Biochemist: Which surface of our target, the UPF0235 protein ENW98_07385 from Chloroflexota, are we covering? The binder is a nanobody, numbered sequentially rather than by an antibody scheme.

Target: MLYGRPSVRMHTQIMVQVQPNASRDEVKGFQDGILRVRIAAPPVEGKANKRLIEFLSEVLHVPKTRITLKKGLSSKRKSVTIEGLTMAEISERVNSI

Starting binder: QVQLVETGGGSVQAGDSLTLSCAASERISSNWAIGWYRQVPGKEREPVAALFPGLGAWNYADSVEGRFTISRDNAKNTMYLRMSSLKPEDTAVYYCAAGRFRGNRLDFEYWGQGTQVTVSS

Modelled complex:
């Protein structure tokens, strides 16, 4: 009941900066309007992106099908759309790790 | 106290574009959320779009995603809702809202009085 209203579904877009080749997956938090994330996957095309989606799915507790990476800004900086969560919910779940 | 005034509403036809403006009486700081809501008579007010300047983030209702764009101009203390590909279902009174974002899901303290948008088929 503290979540968004059932009758209106929201899409939320955030900016994510990814550091690949990390020792573990880790959320570093929001800095300068960008969510900073470390990913334990090589920076080989597709692998880091796939792991990023899997990791965000775990952190945000949403199915991977609700997480979309928009056309590439760069290999490290991604525009990410999350269906079904508000910004407040995303912030809360990121901070609960 | 912040006062918010919406302008730019009107009557248009389906497929048209319209831009709403929301002028704030004083500067909106980076830790605020800025939002647009709409209400059809007999229904509850529903969220349309929100902008979170300090987080570089925004959200949109699924029904308007890809058609509406929220933005702001800090120099003018003005927020905008650019609406394209309008549908009769977008007919509503549109309200601008602002408030401090603190991780709460609904933290809007100030509201405008609304501007009517009517979309004819």
């Amino acid at each position: 009941m503290l979540y968004g209203r059932p009758s209106v579904r929201m899409h939320t877009q955030i900016m994510v900066q990814v550091q690949p080749n990390a020792s573990r997956d880790e959320v570093k938090g929001f800095q300068d309007g960008i969510l900073r994330v470390r990913i334990a996957a090589p920076p080989v095309e597709g692998k880091a992106n796939k792991r990023l989606i899997e990791f965000l799915s775990e952190v945000l507790h949403v199915p991977k099908t609700r997480i979309t990476l928009k056309k590439g800004l760069s290999s490290k900086r991604k525009s990410v759309t999350i269906e079904g969560l508000t910004m407040a919910e995303i912030s809360e779940r990121v901070n609960s790790i | 106290q912040v006062q918010l005034v919406e302008t730019g509403g009107g009557s248009v036809q389906a497929g048209d574009s319209l831009t709403l403006s929301c002028a704030a009486s004083e500067r909106i700081s980076s830790n605020w959320a800025i939002g647009w809501y709409r209400q059809v008579p007999g229904k509850e007010r529903e969220p349309v779009a929100a902008l979170f300047p300090g987080l570089g983030a925004w959200n949109y209702a699924d029904s308007v995603e890809g058609r509406f764009t929220i933005s702001r101009d800090n120099a003018k203390n003005t927020m905008y809702l650019r609406m394209s590909s309008l549908k009769p279902e977008d007919t509503a009174v549109y309200y601008c809202a602002a408030g401090r974002f603190r991780g709460n899901r609904l933290d809007f303290e100030y509201w405008g009085q609304g501007t009517q948008v009517t979309v004819s088929s």

Structural biologist: A patch of strands and loops beside a helix, though the starting binder has no reliable placement. All structures and binding outcomes here are computed, not measured.

Biochemist: If we swap in F52S and W58F in CDR2 and G103A in CDR3, does the binder hold on any differently?

Structural biologist: Yes, its predicted hold weakens. Neither version docks convincingly, so contacts cannot say why. We keep the start.

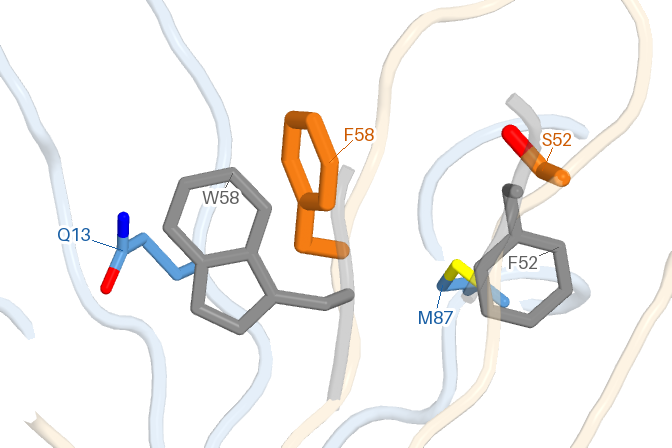
W58F and F52S near target Q13 and M87, with old side chains gray, new ones orange and target residues blue. Only one of the repeated predictions is pictured each time, with dashes for its possible hydrogen bonds; some don't hold up in repeat predictions, and the text doesn't count them.

Biochemist: Would you expect L55F, at another CDR2 position with no defined contacts, to loosen the hold?

Structural biologist: No, it tightens it greatly in the prediction and becomes the running best. The binder now docks confidently, with F55 against target F30 and M87. A broad aromatic ring probably fills this hydrophobic patch better than leucine.

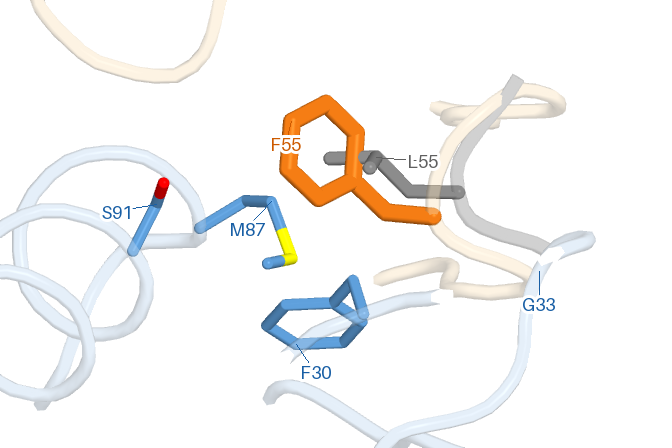
L55F with target F30, G33, M87 and S91.

Biochemist: CDR3's N104 grazes A88 and E92 on the target helix. How would you categorise N104S?

Structural biologist: Affinity-neutral, as modelled, so we leave it. Serine only brushes A88, suggesting the amide contributes little.

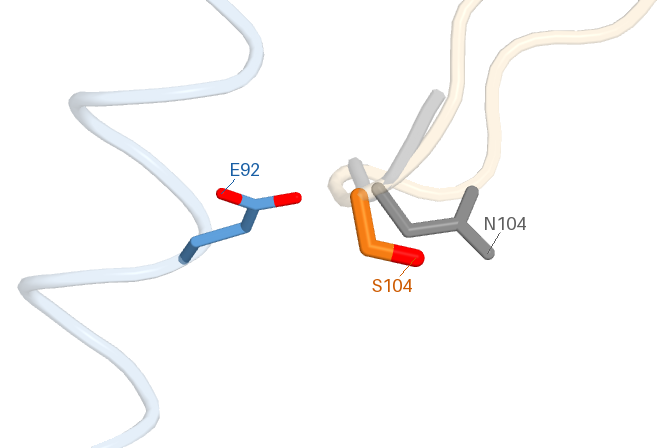
N104S with target E92.

Biochemist: Evaluate G54P, F55A and F101R together. G54 skims target G33, F55 meets F30 and M87, and CDR3's F101 rests on M87 and A88.

Structural biologist: Predicted affinity falls sharply, and the docking becomes unreliable. Removing both rings from M87 is a plausible cause, though proline could also strain the loop.

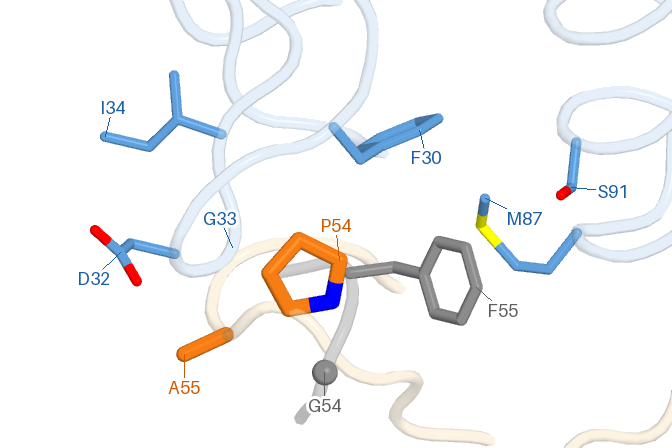
F55A and G54P laid onto the earlier pose, with target F30, G33 and M87.

Biochemist: G56 in CDR2 lightly touches target Q13, I14, M15 and G33. Does G56Y change the hold?

Structural biologist: Yes, the modelled hold weakens. Tyrosine lies against M15, G33 and I34, but binder D62 loses its salt bridge to target R9. Fitting the ring into this version of the loop may shift the binder.

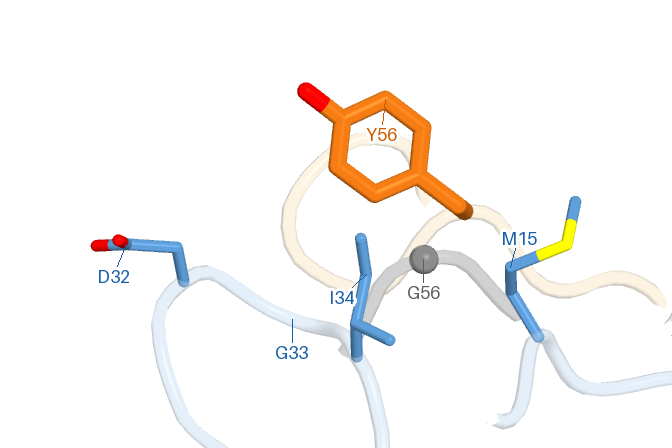
G56Y with target M15, G33 and I34.

Biochemist: Would F55N, N59V and F101L loosen it? Both phenylalanines cover target M87, while CDR2's N59 sits against M10 and T12.

Structural biologist: Yes, greatly, by prediction, and no dependable pose remains. Polar asparagine seems a poor partner for F30 and M87, but the other mutations may share the blame.

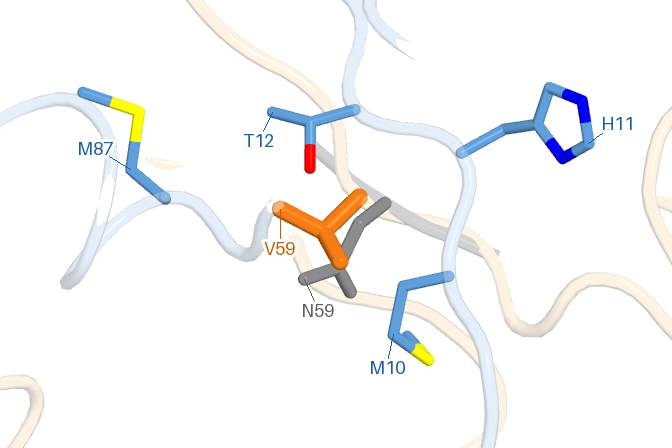
N59V with target M10, T12 and M87.

Biochemist: Categorise F52I, F55R and N59Y. F52 also leans on target M87, alongside F55, with N59 over on M10 and T12.

Structural biologist: Strongly affinity-reducing in the model, again without a trustworthy placement. Burying arginine's charge in a hydrophobic patch would be costly, though its effect isn't isolated.

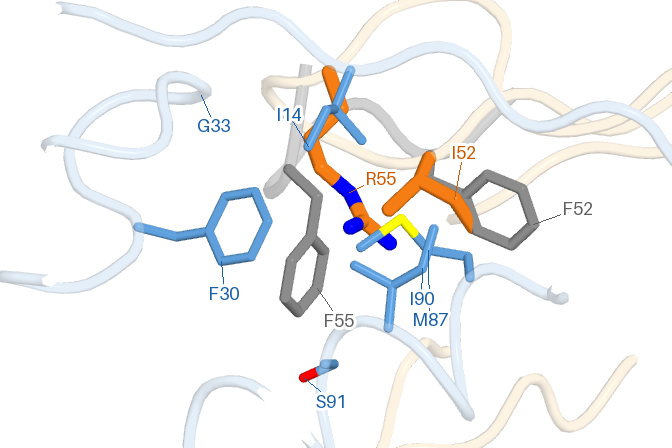
F55R and F52I laid onto the earlier pose, with target F30 and M87.

Biochemist: Evaluate F55T, G56W and W58H. F55 covers the hydrophobic patch, G56 grazes the target, and W58 both packs against and hydrogen-bonds to target Q13, including backbone to backbone.

Structural biologist: Computed affinity drops steeply, and the binder has no settled position. Threonine is probably too small to replace the ring, and the other mutations could add to the damage. The running best still carries only L55F.

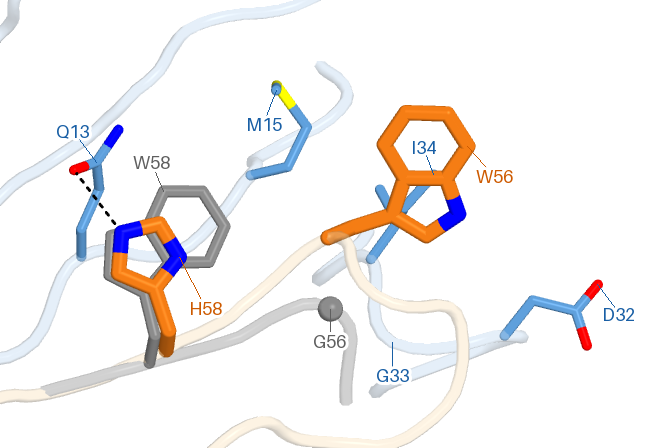
G56W and W58H with target Q13, M15 and I34.

Biochemist: Does combining G54A, G56Y and N104S change the hold? All the old residues make only glancing contacts, the glycines around target G33 and N104 on the helix.

Structural biologist: Yes, it is predicted to hold far better, and this becomes the running best. A54 brushes target D32 and G33, Y56 meets I34, S104 meets E92, and F55 gains G33. Separately, G56Y hurts and N104S is neutral, so perhaps alanine shapes the loop to accommodate tyrosine, though G54A is never tried alone. The D62 salt bridge goes here too, so its loss alone cannot explain the G56Y result.

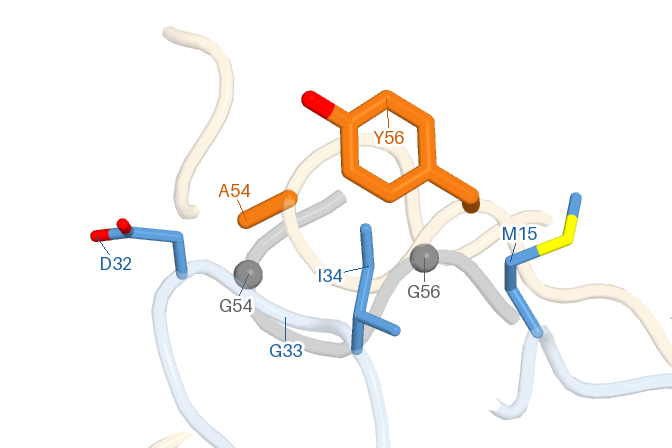
G56Y and G54A with target D32, G33 and I34.

Biochemist: Would you expect Y56N, F101L and S104Y to loosen that? Y56 rests on target I34, F101 on M87 and A88, and S104 on E92.

Structural biologist: Yes, the predicted hold is much looser. N56 hydrogen-bonds to the backbone of D32 and G33, and Y104 reaches S91 and N95, but L101 has no lasting contact. F55 leaves G33, and binder G103 loses its backbone hydrogen bond to S91. The new contacts apparently cannot repay the losses.

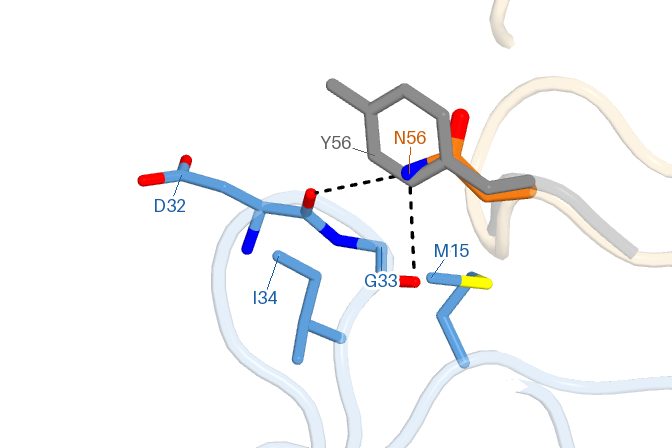
Y56N with target D32, G33 and I34.

Biochemist: Categorise F52Y, F55M and Y56G. These rings currently cover target M87, F30, G33 and I34.

Structural biologist: Heavily affinity-reducing, as computed. Y52 keeps M87, M55 keeps F30 and M87, G56 and A54 bond backbone to backbone with G33, and F101 gains S91. Still, the I34 contact goes, and flexible methionine may fill the patch less well than phenylalanine.

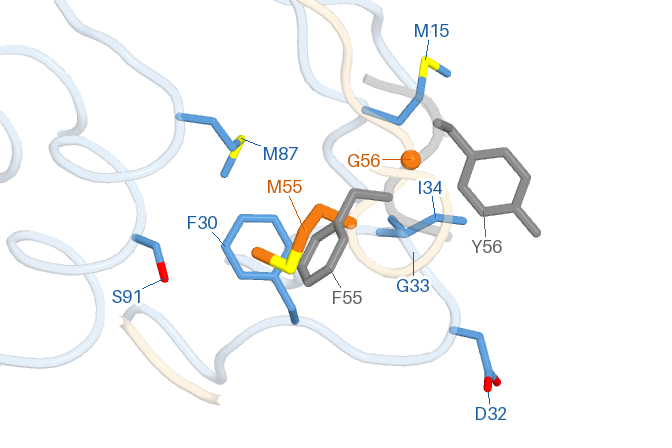
F55M and Y56G with target F30, G33, I34 and M87.

Biochemist: Evaluate N31S, W58V and N59T. N31 in CDR1 has no stable contact, W58 engages target Q13, and N59 lies on M10 and T12.

Structural biologist: Predicted affinity increases, making this the running best. S31 stays clear of the target, V58 keeps just the backbone bond to Q13, and T59 packs against M10 while hydrogen-bonding to T12. Valine and threonine both favor extended backbones, which may suit pairing with the target strand, but no single mutation can take the credit.

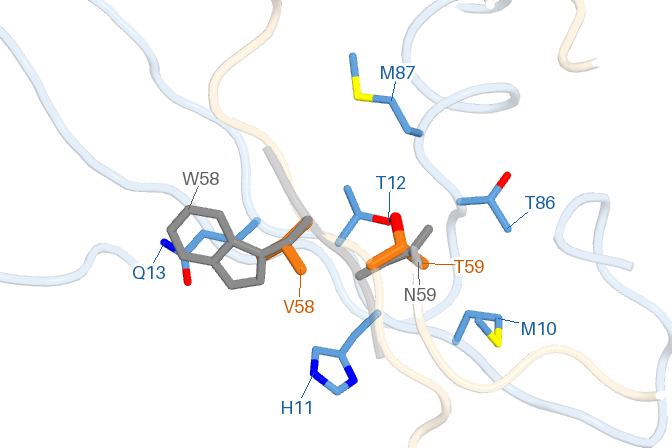
N59T and W58V with target M10, T12 and Q13.

Biochemist: Do A50W, T59S and S104F alter the hold? CDR2's A50 makes no persistent contact, T59 engages target M10 and T12, and S104 now touches S91 and E92.

Structural biologist: Not really; the prediction is much the same, so the running best stands. W50 reaches M10 and T86, S59 keeps the T12 hydrogen bond, and F104 adds N95. More contact need not bring a gain.

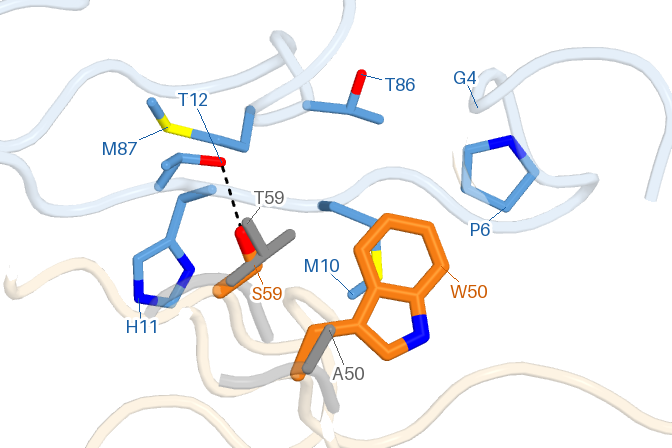
T59S and A50W with target M10, T12 and T86.

Biochemist: Would A50T, F52L and CDR3's R105T loosen it? Only F52 has a steady partner, target M87.

Structural biologist: Yes, the modelled hold loosens. L52 still meets M87, and neither threonine engages. Binder A57 trades I14 for M87, and D62 picks up M10. The smaller leucine may let CDR2 settle differently, though that is uncertain.

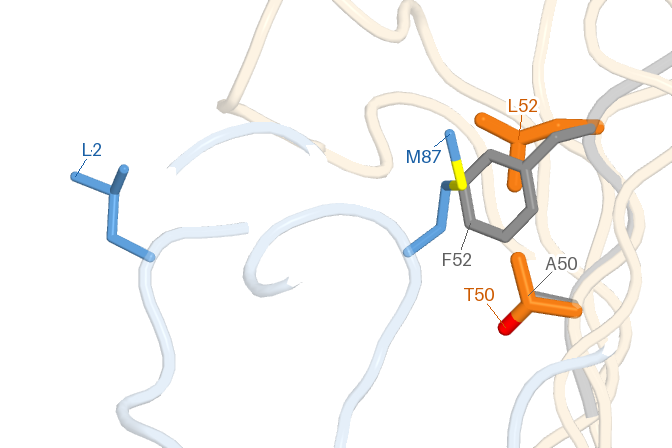
F52L and A50T with target L2 and M87.

Biochemist: A57 in CDR2 sits against target I14. How would you categorise A57H?

Structural biologist: Severely affinity-reducing, by prediction, with no credible docking left. This mutation stands alone, and the likely reason is that histidine's polar ring cannot fit the snug, nonpolar space alanine occupies.

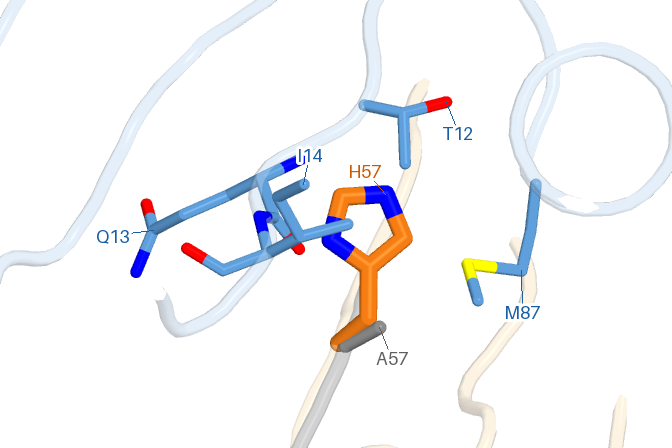
A57H laid onto the earlier pose, with target T12, Q13, I14 and M87.

Biochemist: Evaluate G103E, where the glycine backbone hydrogen-bonds to target S91.

Structural biologist: There is no discernible effect on predicted affinity. E103 has no stable contact, but S104 now hydrogen-bonds to S91, N95 and the backbone of E92, perhaps compensating. We keep glycine.

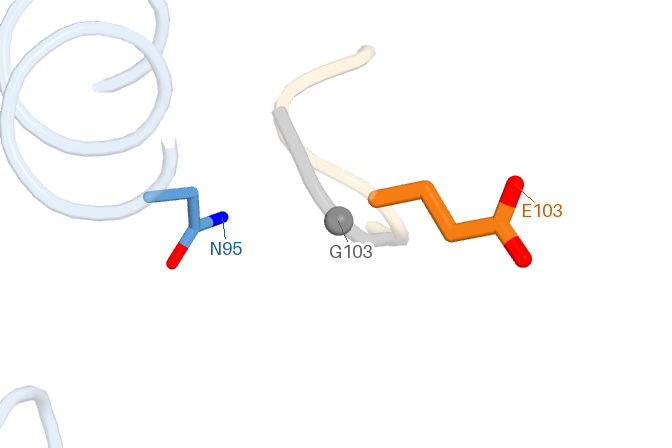
G103E with target N95.

Biochemist: Do F101I, R105Y and F108I in CDR3 change the hold? F101 covers target M87 and A88, and the others have no regular partners.

Structural biologist: Not appreciably, in the model, so we leave them. I101 keeps M87 and A88, Y105 skims A88, and I108 stays clear. Gains along CDR2 may offset losses at S91. Position 101 apparently needn't be aromatic, at least in this combination.

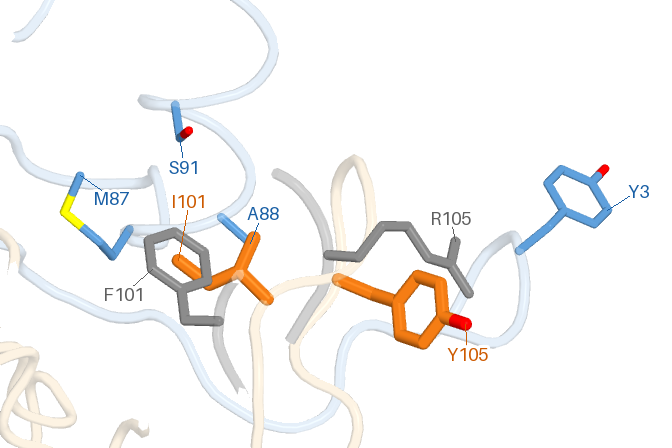
F101I and R105Y with target M87, A88 and S91.

Biochemist: Would you expect V58Y, G103K and F108W to loosen it? V58 and G103 bond through their backbones to target Q13 and S91 respectively, and F108 has no steady contact.

Structural biologist: No, the predicted hold is essentially unchanged. Y58 preserves the Q13 bond, as a backbone interaction should allow. K103 and W108 don't engage, while S104 again hydrogen-bonds to the helix.

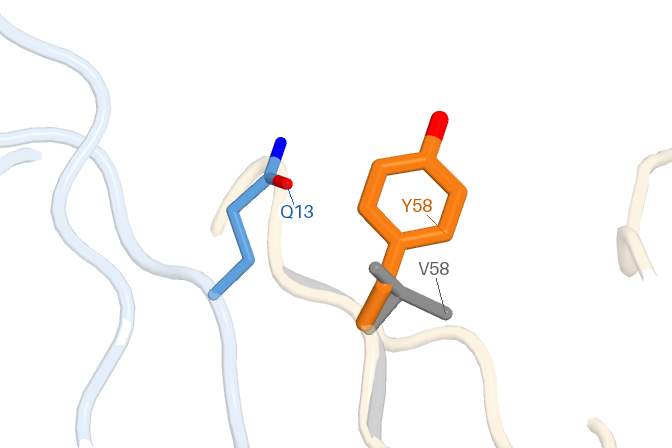
V58Y with target Q13.

Biochemist: Which design is best overall?

Structural biologist: The one carrying N31S, G54A, L55F, G56Y, W58V, N59T and N104S. It docks confidently and is predicted to bind far better than the start.

Final binder: QVQLVETGGGSVQAGDSLTLSCAASERISSSWAIGWYRQVPGKEREPVAALFPAFYAVTYADSVEGRFTISRDNAKNTMYLRMSSLKPEDTAVYYCAAGRFRGSRLDFEYWGQGTQVTVSS

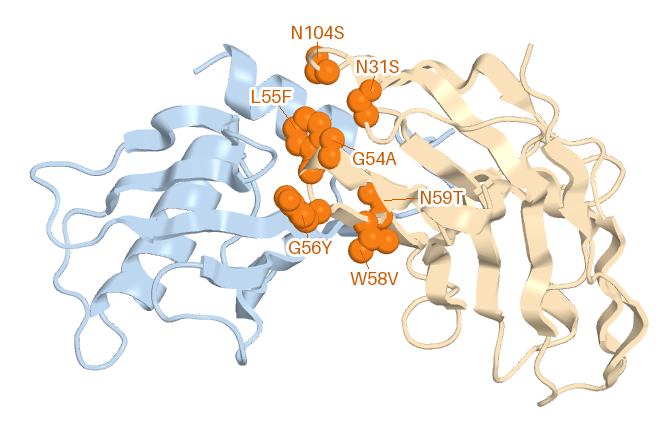
The final complex, with the target pale blue, the binder pale orange and the changed side chains as orange spheres.

Biochemist: So what does this target want from a binder?

Structural biologist: The predictions favor hydrophobic cover for target F30 and M87, above all phenylalanine at binder position 55, flanked by F52 and a nonpolar residue at 101 such as phenylalanine or isoleucine. Tyrosine at 56, against target I34, is favored in the company of A54 and S104, and small A57 suits I14.

They also favor strand pairing. In the final model, binder V58, Y60 and D62 bond backbone to backbone with target Q13, H11 and R9, and a small hydroxyl side chain at 59 suits T12. Framework E44 and D62 form salt bridges with target R5 and R9, though neither is tested by mutation. Positions 58, 103 and 104 tolerate variety. The predictions argue against crowding position 57, adding tyrosine at 56 on its own, or giving up the ring at 55, since every design that replaces it fares far worse, albeit alongside other mutations.